Researcher: The target is the Peptidase M15A C-terminal domain-containing protein from Bacteroidota.

Target sequence: MQLTQNFTKSEFDSKDGAVMPQEVLKNIKELARNLQVLRDVLGKRITINSGYRSPAYNAQIRGAASNSQHMYGRAADIVVQGIAPEKVAQTIETLIAQGKMKQGGLAVYDSFVHYDIRGVKARWDYRLKKK

Starting minibinder: QSDKERIRELIRRIEAVLADGGAKLAAAVAAHGGSEADFREALESLRRLRELLKKILNSPDEDIIAEAFDSAVNQNLSKHRDVFKDLL

A model of the two together, with the target as the first chain:
């Protein structure tokens, strides 16, 4: 199922193969539209390392968080081809400030960026490698 | 059980797995058909996850803790999920 020019539903599917509920799919469509804006600005392929996580998948490991934007289809952990996570996050921040991407959670890790469309600002940085 | 308590418990379990030099991890990887390379990757994933979880505990915002914890677990444990389900 094509969601936007560059994103399909299968890229966001839960890794356990769970059926995506309609409310989750509604959120995934909105998330994909936001990521398409980023894709158009950066001009580079965006890989979805993790999108929707079903409650069953998210509960499999002891200590997994009890509530996550991924469980509602509002979050993606992304890698952008040839662009460092810090630069990807800075670009998203600029697009949010311009009203071109929806406000939400935005975080940088050593190898990926977390973005979600929760509607309220949240920011964190858990890079272990310092540069 | 709060997310901070879940994080502390997961740290303790990871440390227990690492304390025997990774012997139980090696056995679990082999039981799931994994190679020496799979063992080394799983070991690195546990060490990295431990350090991330320690950082996450210091966050002042509960909503950040929950999401960061979820991402840290999924980033580091997903590839060898069946192995880690047995051990953690």

Modeller: All structures and binding outcomes here are computed predictions, not assay measurements.

Researcher: What do Arg6Thr and Ser59Ile do together in the starting binder?

Modeller: Their predicted effect is negative. Originally, binder Arg6 in helix 1 rests against target Gly63, and loop residue Ser59 grazes target Tyr126. The mutant has no reliable placement, and neither mutation can be singled out.

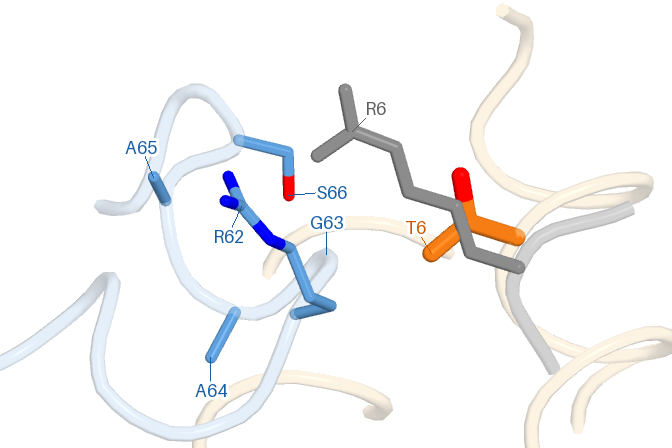
Arg6Thr near target Gly63, with the old side chain gray, the new one orange and target residues blue. These views use one predicted model apiece and draw its polar contacts as dashes; only those that persist from model to model count as bonds in the text.

Researcher: What about Ala66Glu, in helix 4?

Modeller: The prediction is essentially unchanged. Alanine only brushes target Ala65 and Asn67, while glutamate lies against Ser66 and Asn67 and hydrogen-bonds to the latter's backbone. Contacts also shift elsewhere, with no net benefit.

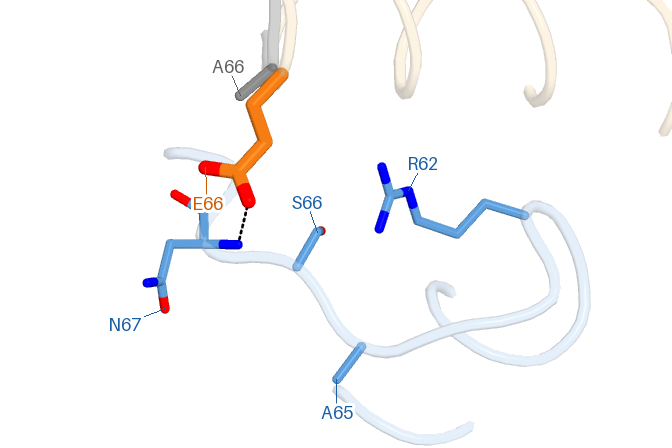
Ala66Glu beside target Ala65, Ser66 and Asn67.

Researcher: And Asp70Gln, a turn further along?

Modeller: The effect is predicted to be negative. Binder Asp70 forms a salt bridge with target Arg53 and hydrogen bonds with Asn58 and Ser68. Glutamine is longer and uncharged, which may disrupt that network, though its own contacts are uncertain.

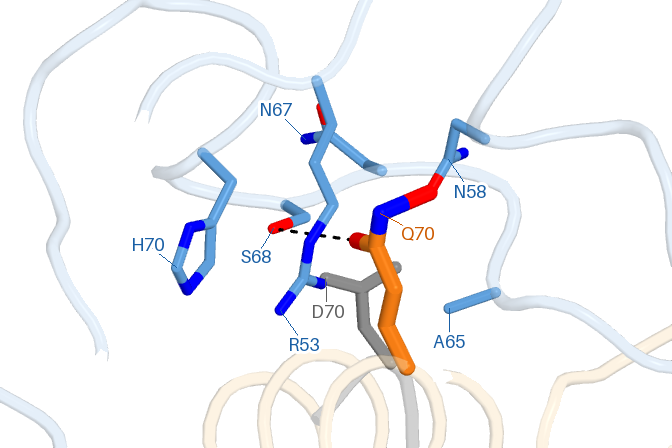
Asp70Gln among target Arg53, Asn58 and Ser68.

Researcher: How does Asp63Asn fare, earlier in that helix?

Modeller: It comes out neutral. Aspartate has no consistent partner on the target, and asparagine only just reaches target Arg118. The starting design remains the running best.

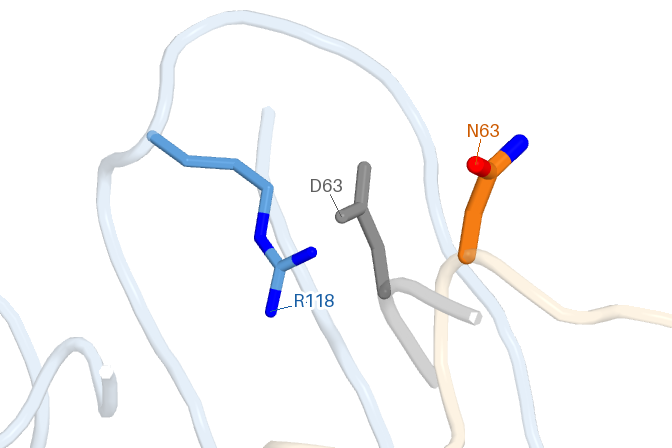
Asp63Asn near target Arg118.

Researcher: What happens with Asn74Glu, also in helix 4?

Modeller: The predicted effect is positive, making this the running best. Asparagine simply leans on target Arg53. Glutamate keeps that contact and adds a salt bridge to target Lys15, packing against Ser50 and Tyr57, and a hydrogen bond to Tyr57. A negative charge probably suits this basic patch.

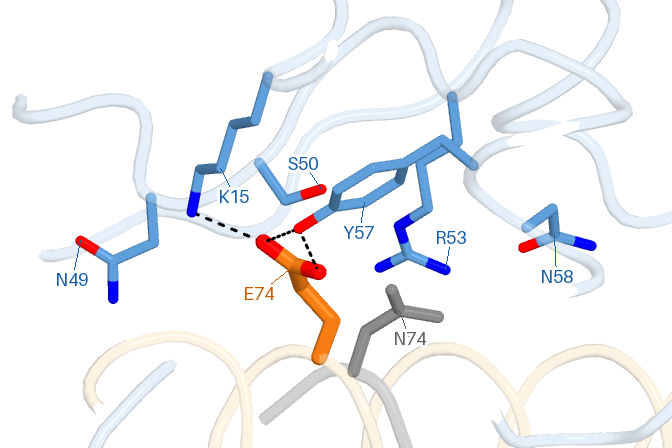
Asn74Glu with target Lys15, Ser50, Arg53 and Tyr57.

Researcher: Does shortening it with Glu74Asp matter?

Modeller: There is little predicted change, so Glu74 stays. Aspartate retains the salt bridge to target Lys15 and adds one to Arg53, but sits near the target's negatively charged Asp77. Either acid appears to serve.

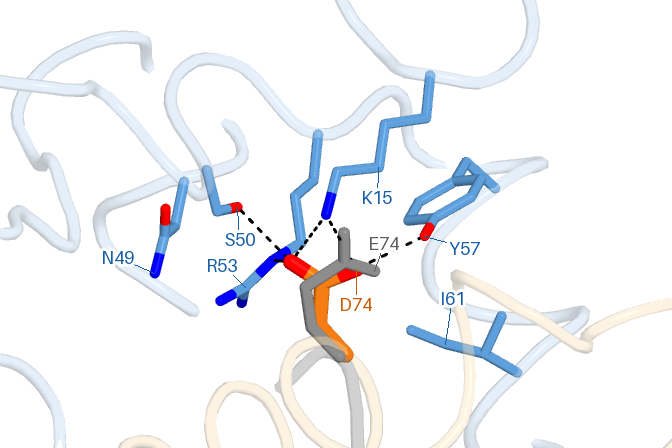
Glu74Asp with target Lys15, Arg53 and Tyr57.

Researcher: What about Ser59Glu combined with Asp63Met?

Modeller: The pair has a positive predicted effect, and both join the running best. Binder Glu59 hydrogen-bonds to target Tyr126, as serine does in the previous running best, while Met63 skims target Arg118, where aspartate has no lasting contact. These small differences don't explain the gain, and neither mutation can take the credit alone.

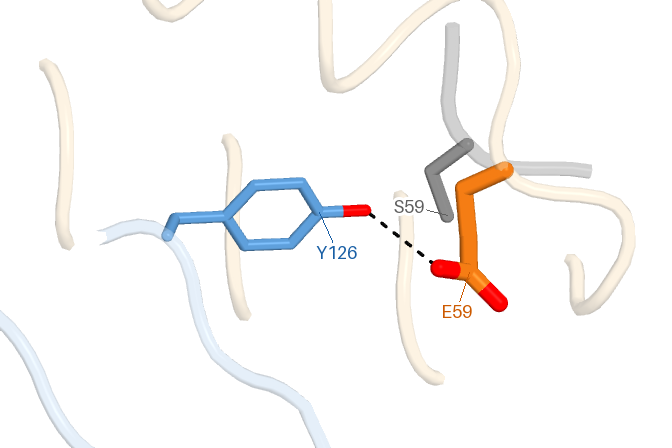
Ser59Glu beside target Tyr126.

Researcher: How does Glu67Tyr, in helix 4, compare?

Modeller: Its predicted effect is strongly negative. Binder Glu67 nestles among target Ser68, Gln69, His114 and Trp124, with a salt bridge to Arg118 and a hydrogen bond to the Gln69 backbone. The mutant cannot be placed with confidence. A bulky, neutral ring probably fits this site poorly.

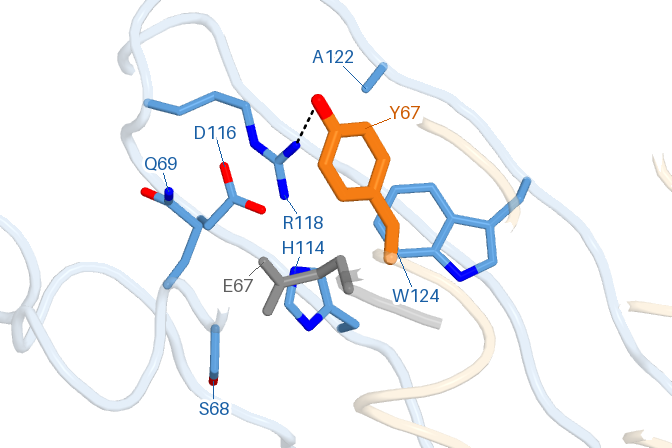
Glu67Tyr among target Gln69, His114, Arg118 and Trp124.

Researcher: And Ala68Leu, next door?

Modeller: That is also strongly negative in the predictions. Alanine's methyl group sits against target Tyr126. Leucine may need more room than the interface allows, although there is no dependable model of the mutant complex to show a clash.

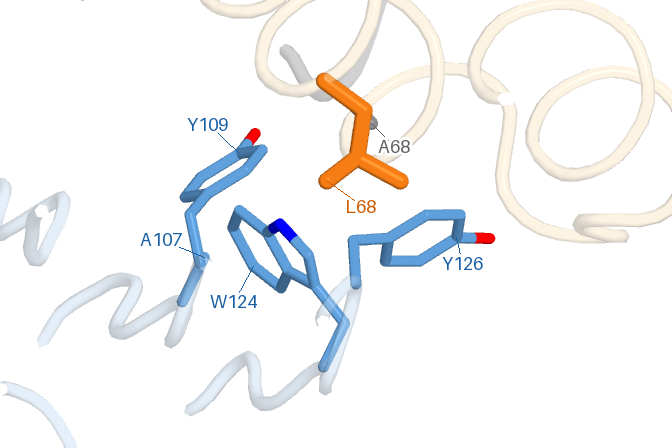
Ala68Leu near target Trp124 and Tyr126.

Researcher: What comes of Ile56Glu, in helix 3, together with Glu74Asn?

Modeller: A large negative effect is predicted, and the bound arrangement becomes uncertain. In the running best, Ile56 gives target Tyr126 a hydrophobic neighbour, and Glu74 pairs with target Lys15. Restoring Asn74 undoes an earlier gain, and a charge beside the aromatic ring may cost more, but Ile56Glu is not assessed alone.

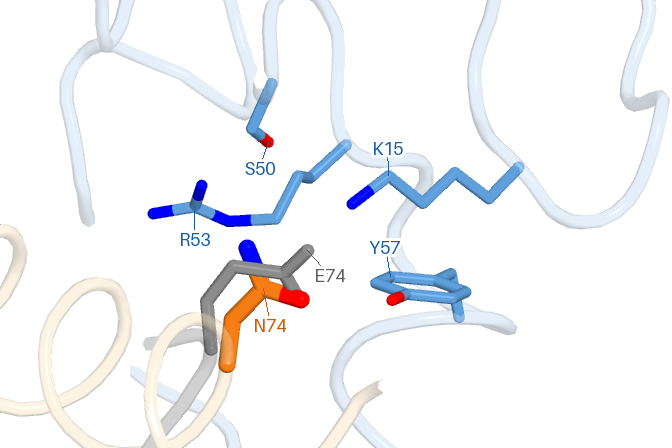
Glu74Asn, laid onto the earlier design's pose, near target Lys15, Arg53 and Tyr57.

Researcher: What does Asp70Glu do?

Modeller: It has a negative predicted effect. Glutamate preserves the salt bridge to target Arg53 and the hydrogen bonds to Asn58 and Ser68, so those contacts don't explain the drop. Since glutamine also fares worse, I infer that aspartate's shorter reach matters.

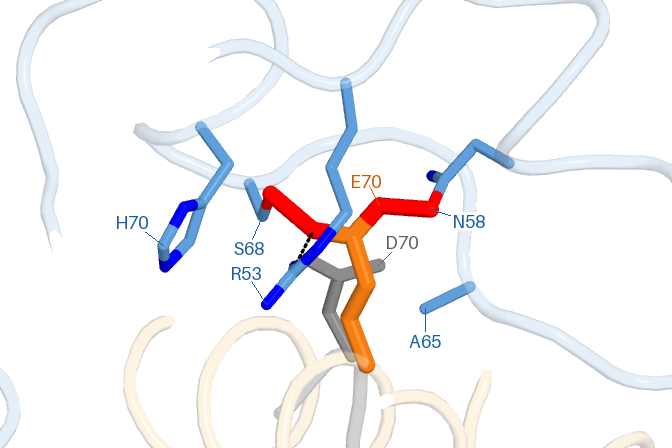
Asp70Glu among target Arg53, Asn58 and Ser68.

Researcher: And the adjacent Ser71Asp?

Modeller: Here the predicted effect is positive, and Asp71 enters the running best. Serine makes only glancing contacts. Aspartate forms a salt bridge with target Arg53 and hydrogen bonds with target His70, Tyr109 and His114. These partners for its carboxylate seem to outweigh repulsion from the target's nearby Asp77.

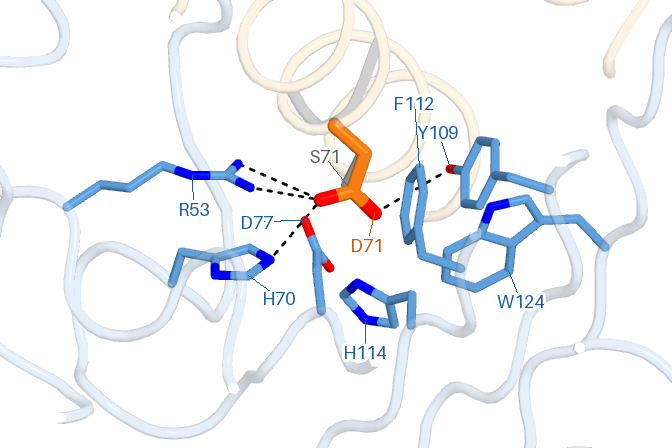
Ser71Asp among target Arg53, His70, Asp77, Tyr109 and His114.

Researcher: How about Val73Ala, in the same helix?

Modeller: The predicted effect is sharply negative. Binder Val73 presses against target Ile61, and trimming it to a methyl group plausibly removes useful hydrophobic packing. The mutant's placement is too uncertain to confirm that.

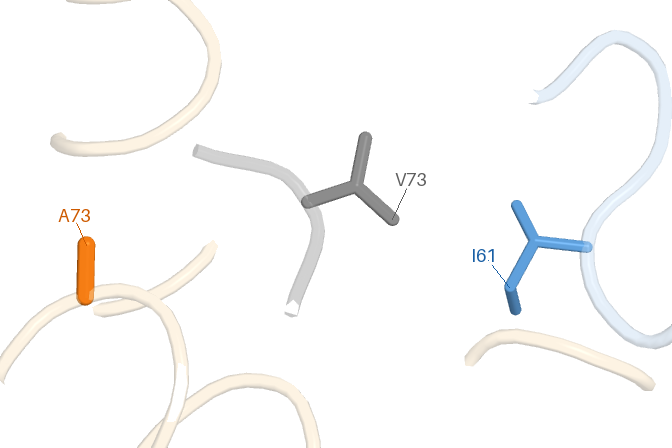
Val73Ala, laid onto the earlier design's pose, beside target Ile61.

Researcher: Back in helix 1, what does Arg6Gln do?

Modeller: The prediction hardly moves. In the running best, Arg6 only grazes target Gly63 and Ala64, and glutamine touches Arg62 and Ala64 just as lightly. Arg6 stays, though its charge seems dispensable.

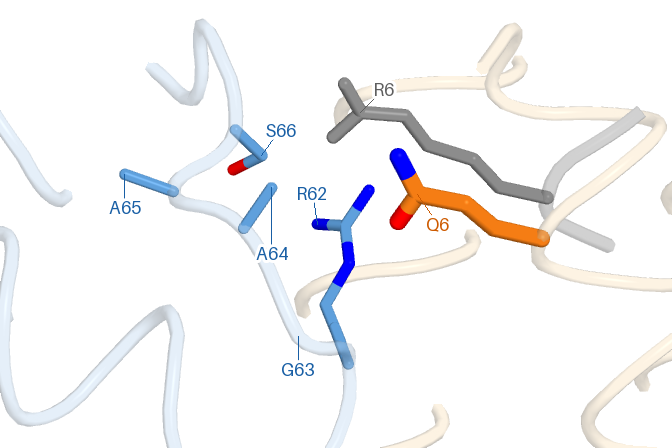
Arg6Gln near target Arg62, Gly63 and Ala64.

Researcher: What is the outcome for Asp71Glu?

Modeller: The computed effect is negative. Glutamate keeps the links to target Arg53, His70 and His114 but loses the hydrogen bond to Tyr109. Hydrogen bonds from the binder's Asp70 backbone to target Arg53, and from binder Gln75 to target Asp77, also disappear. The extra methylene probably unsettles a closely spaced network.

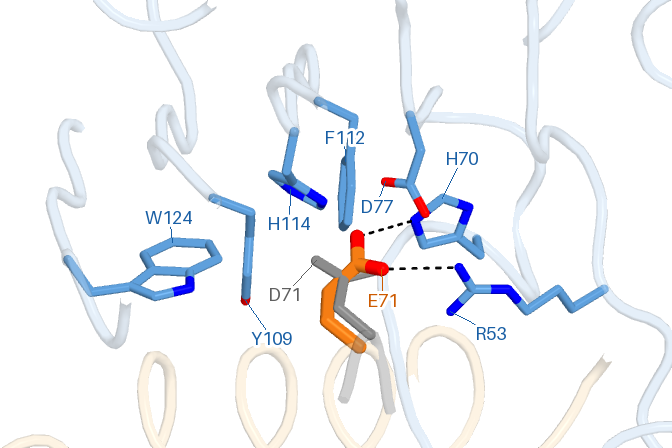
Asp71Glu among target Arg53, His70, Tyr109 and His114.

Researcher: And for Glu67Asn?

Modeller: This too is predicted to be negative. Asparagine keeps the same packing partners, but the salt bridge to target Arg118 becomes a hydrogen bond. Alongside the larger loss with tyrosine, that suggests both charge and fit count here.

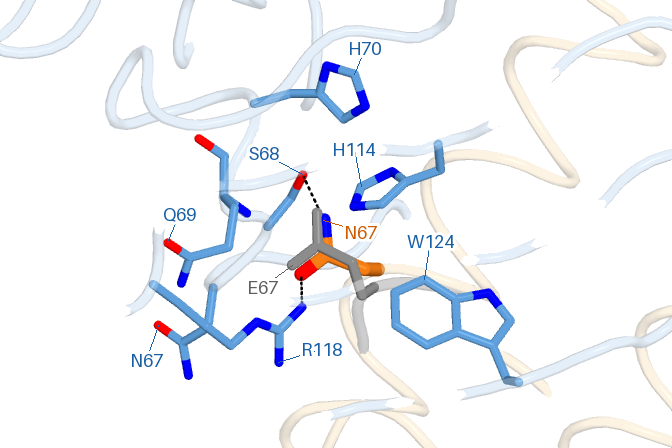
Glu67Asn among target Gln69, His114, Arg118 and Trp124.

Researcher: What about Leu88Asp, at the binder's C-terminus?

Modeller: Its predicted effect is neutral, so Leu88 stays. Neither side chain holds a steady contact with the target, which may be why such different chemistry is tolerated.

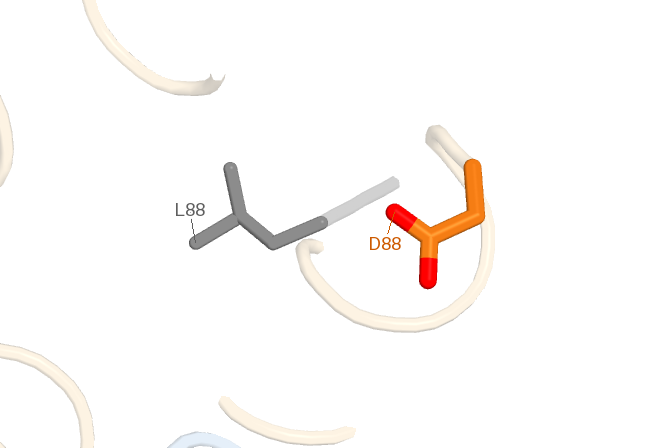
Leu88Asp, with the old binder laid onto the new pose and no target residue close enough to draw.

Researcher: Which design is best overall?

Modeller: The one carrying Ser59Glu, Asp63Met, Ser71Asp and Asn74Glu. It is predicted to be far better than the start, and its interface is modelled with confidence.

Its sequence: QSDKERIRELIRRIEAVLADGGAKLAAAVAAHGGSEADFREALESLRRLRELLKKILNEPDEMIIAEAFDDAVEQNLSKHRDVFKDLL

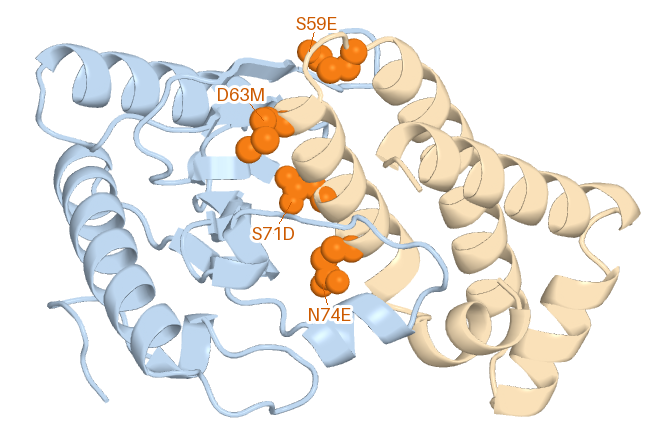
The final complex, with the target pale blue, the binder pale orange and side chains that differ from the start as orange spheres.

Researcher: What does this target want from a binder?

Modeller: The predictions favor acidic side chains along binder helix 4: Glu67 facing target Arg118, Asp70 and Asp71 engaging target Arg53 and its polar neighbours, and either acid at 74 reaching target Lys15. Length appears to matter at 70 and 71, where aspartate beats glutamate.

They also favor nonpolar packing on either side, with binder Val73 against target Ile61 and a small Ala68 against target Trp124 and Tyr126. Binder Leu52 and Ile56 rest on Tyr126 too. Glu59 and Met63 in the binder are supported only as a pair.

The changes they disfavor are removing the charge at 67, lengthening 70 or 71, adding bulk at 68 and shrinking 73. The single mutations at binder positions 6, 63, 66 and 88 make little predicted difference.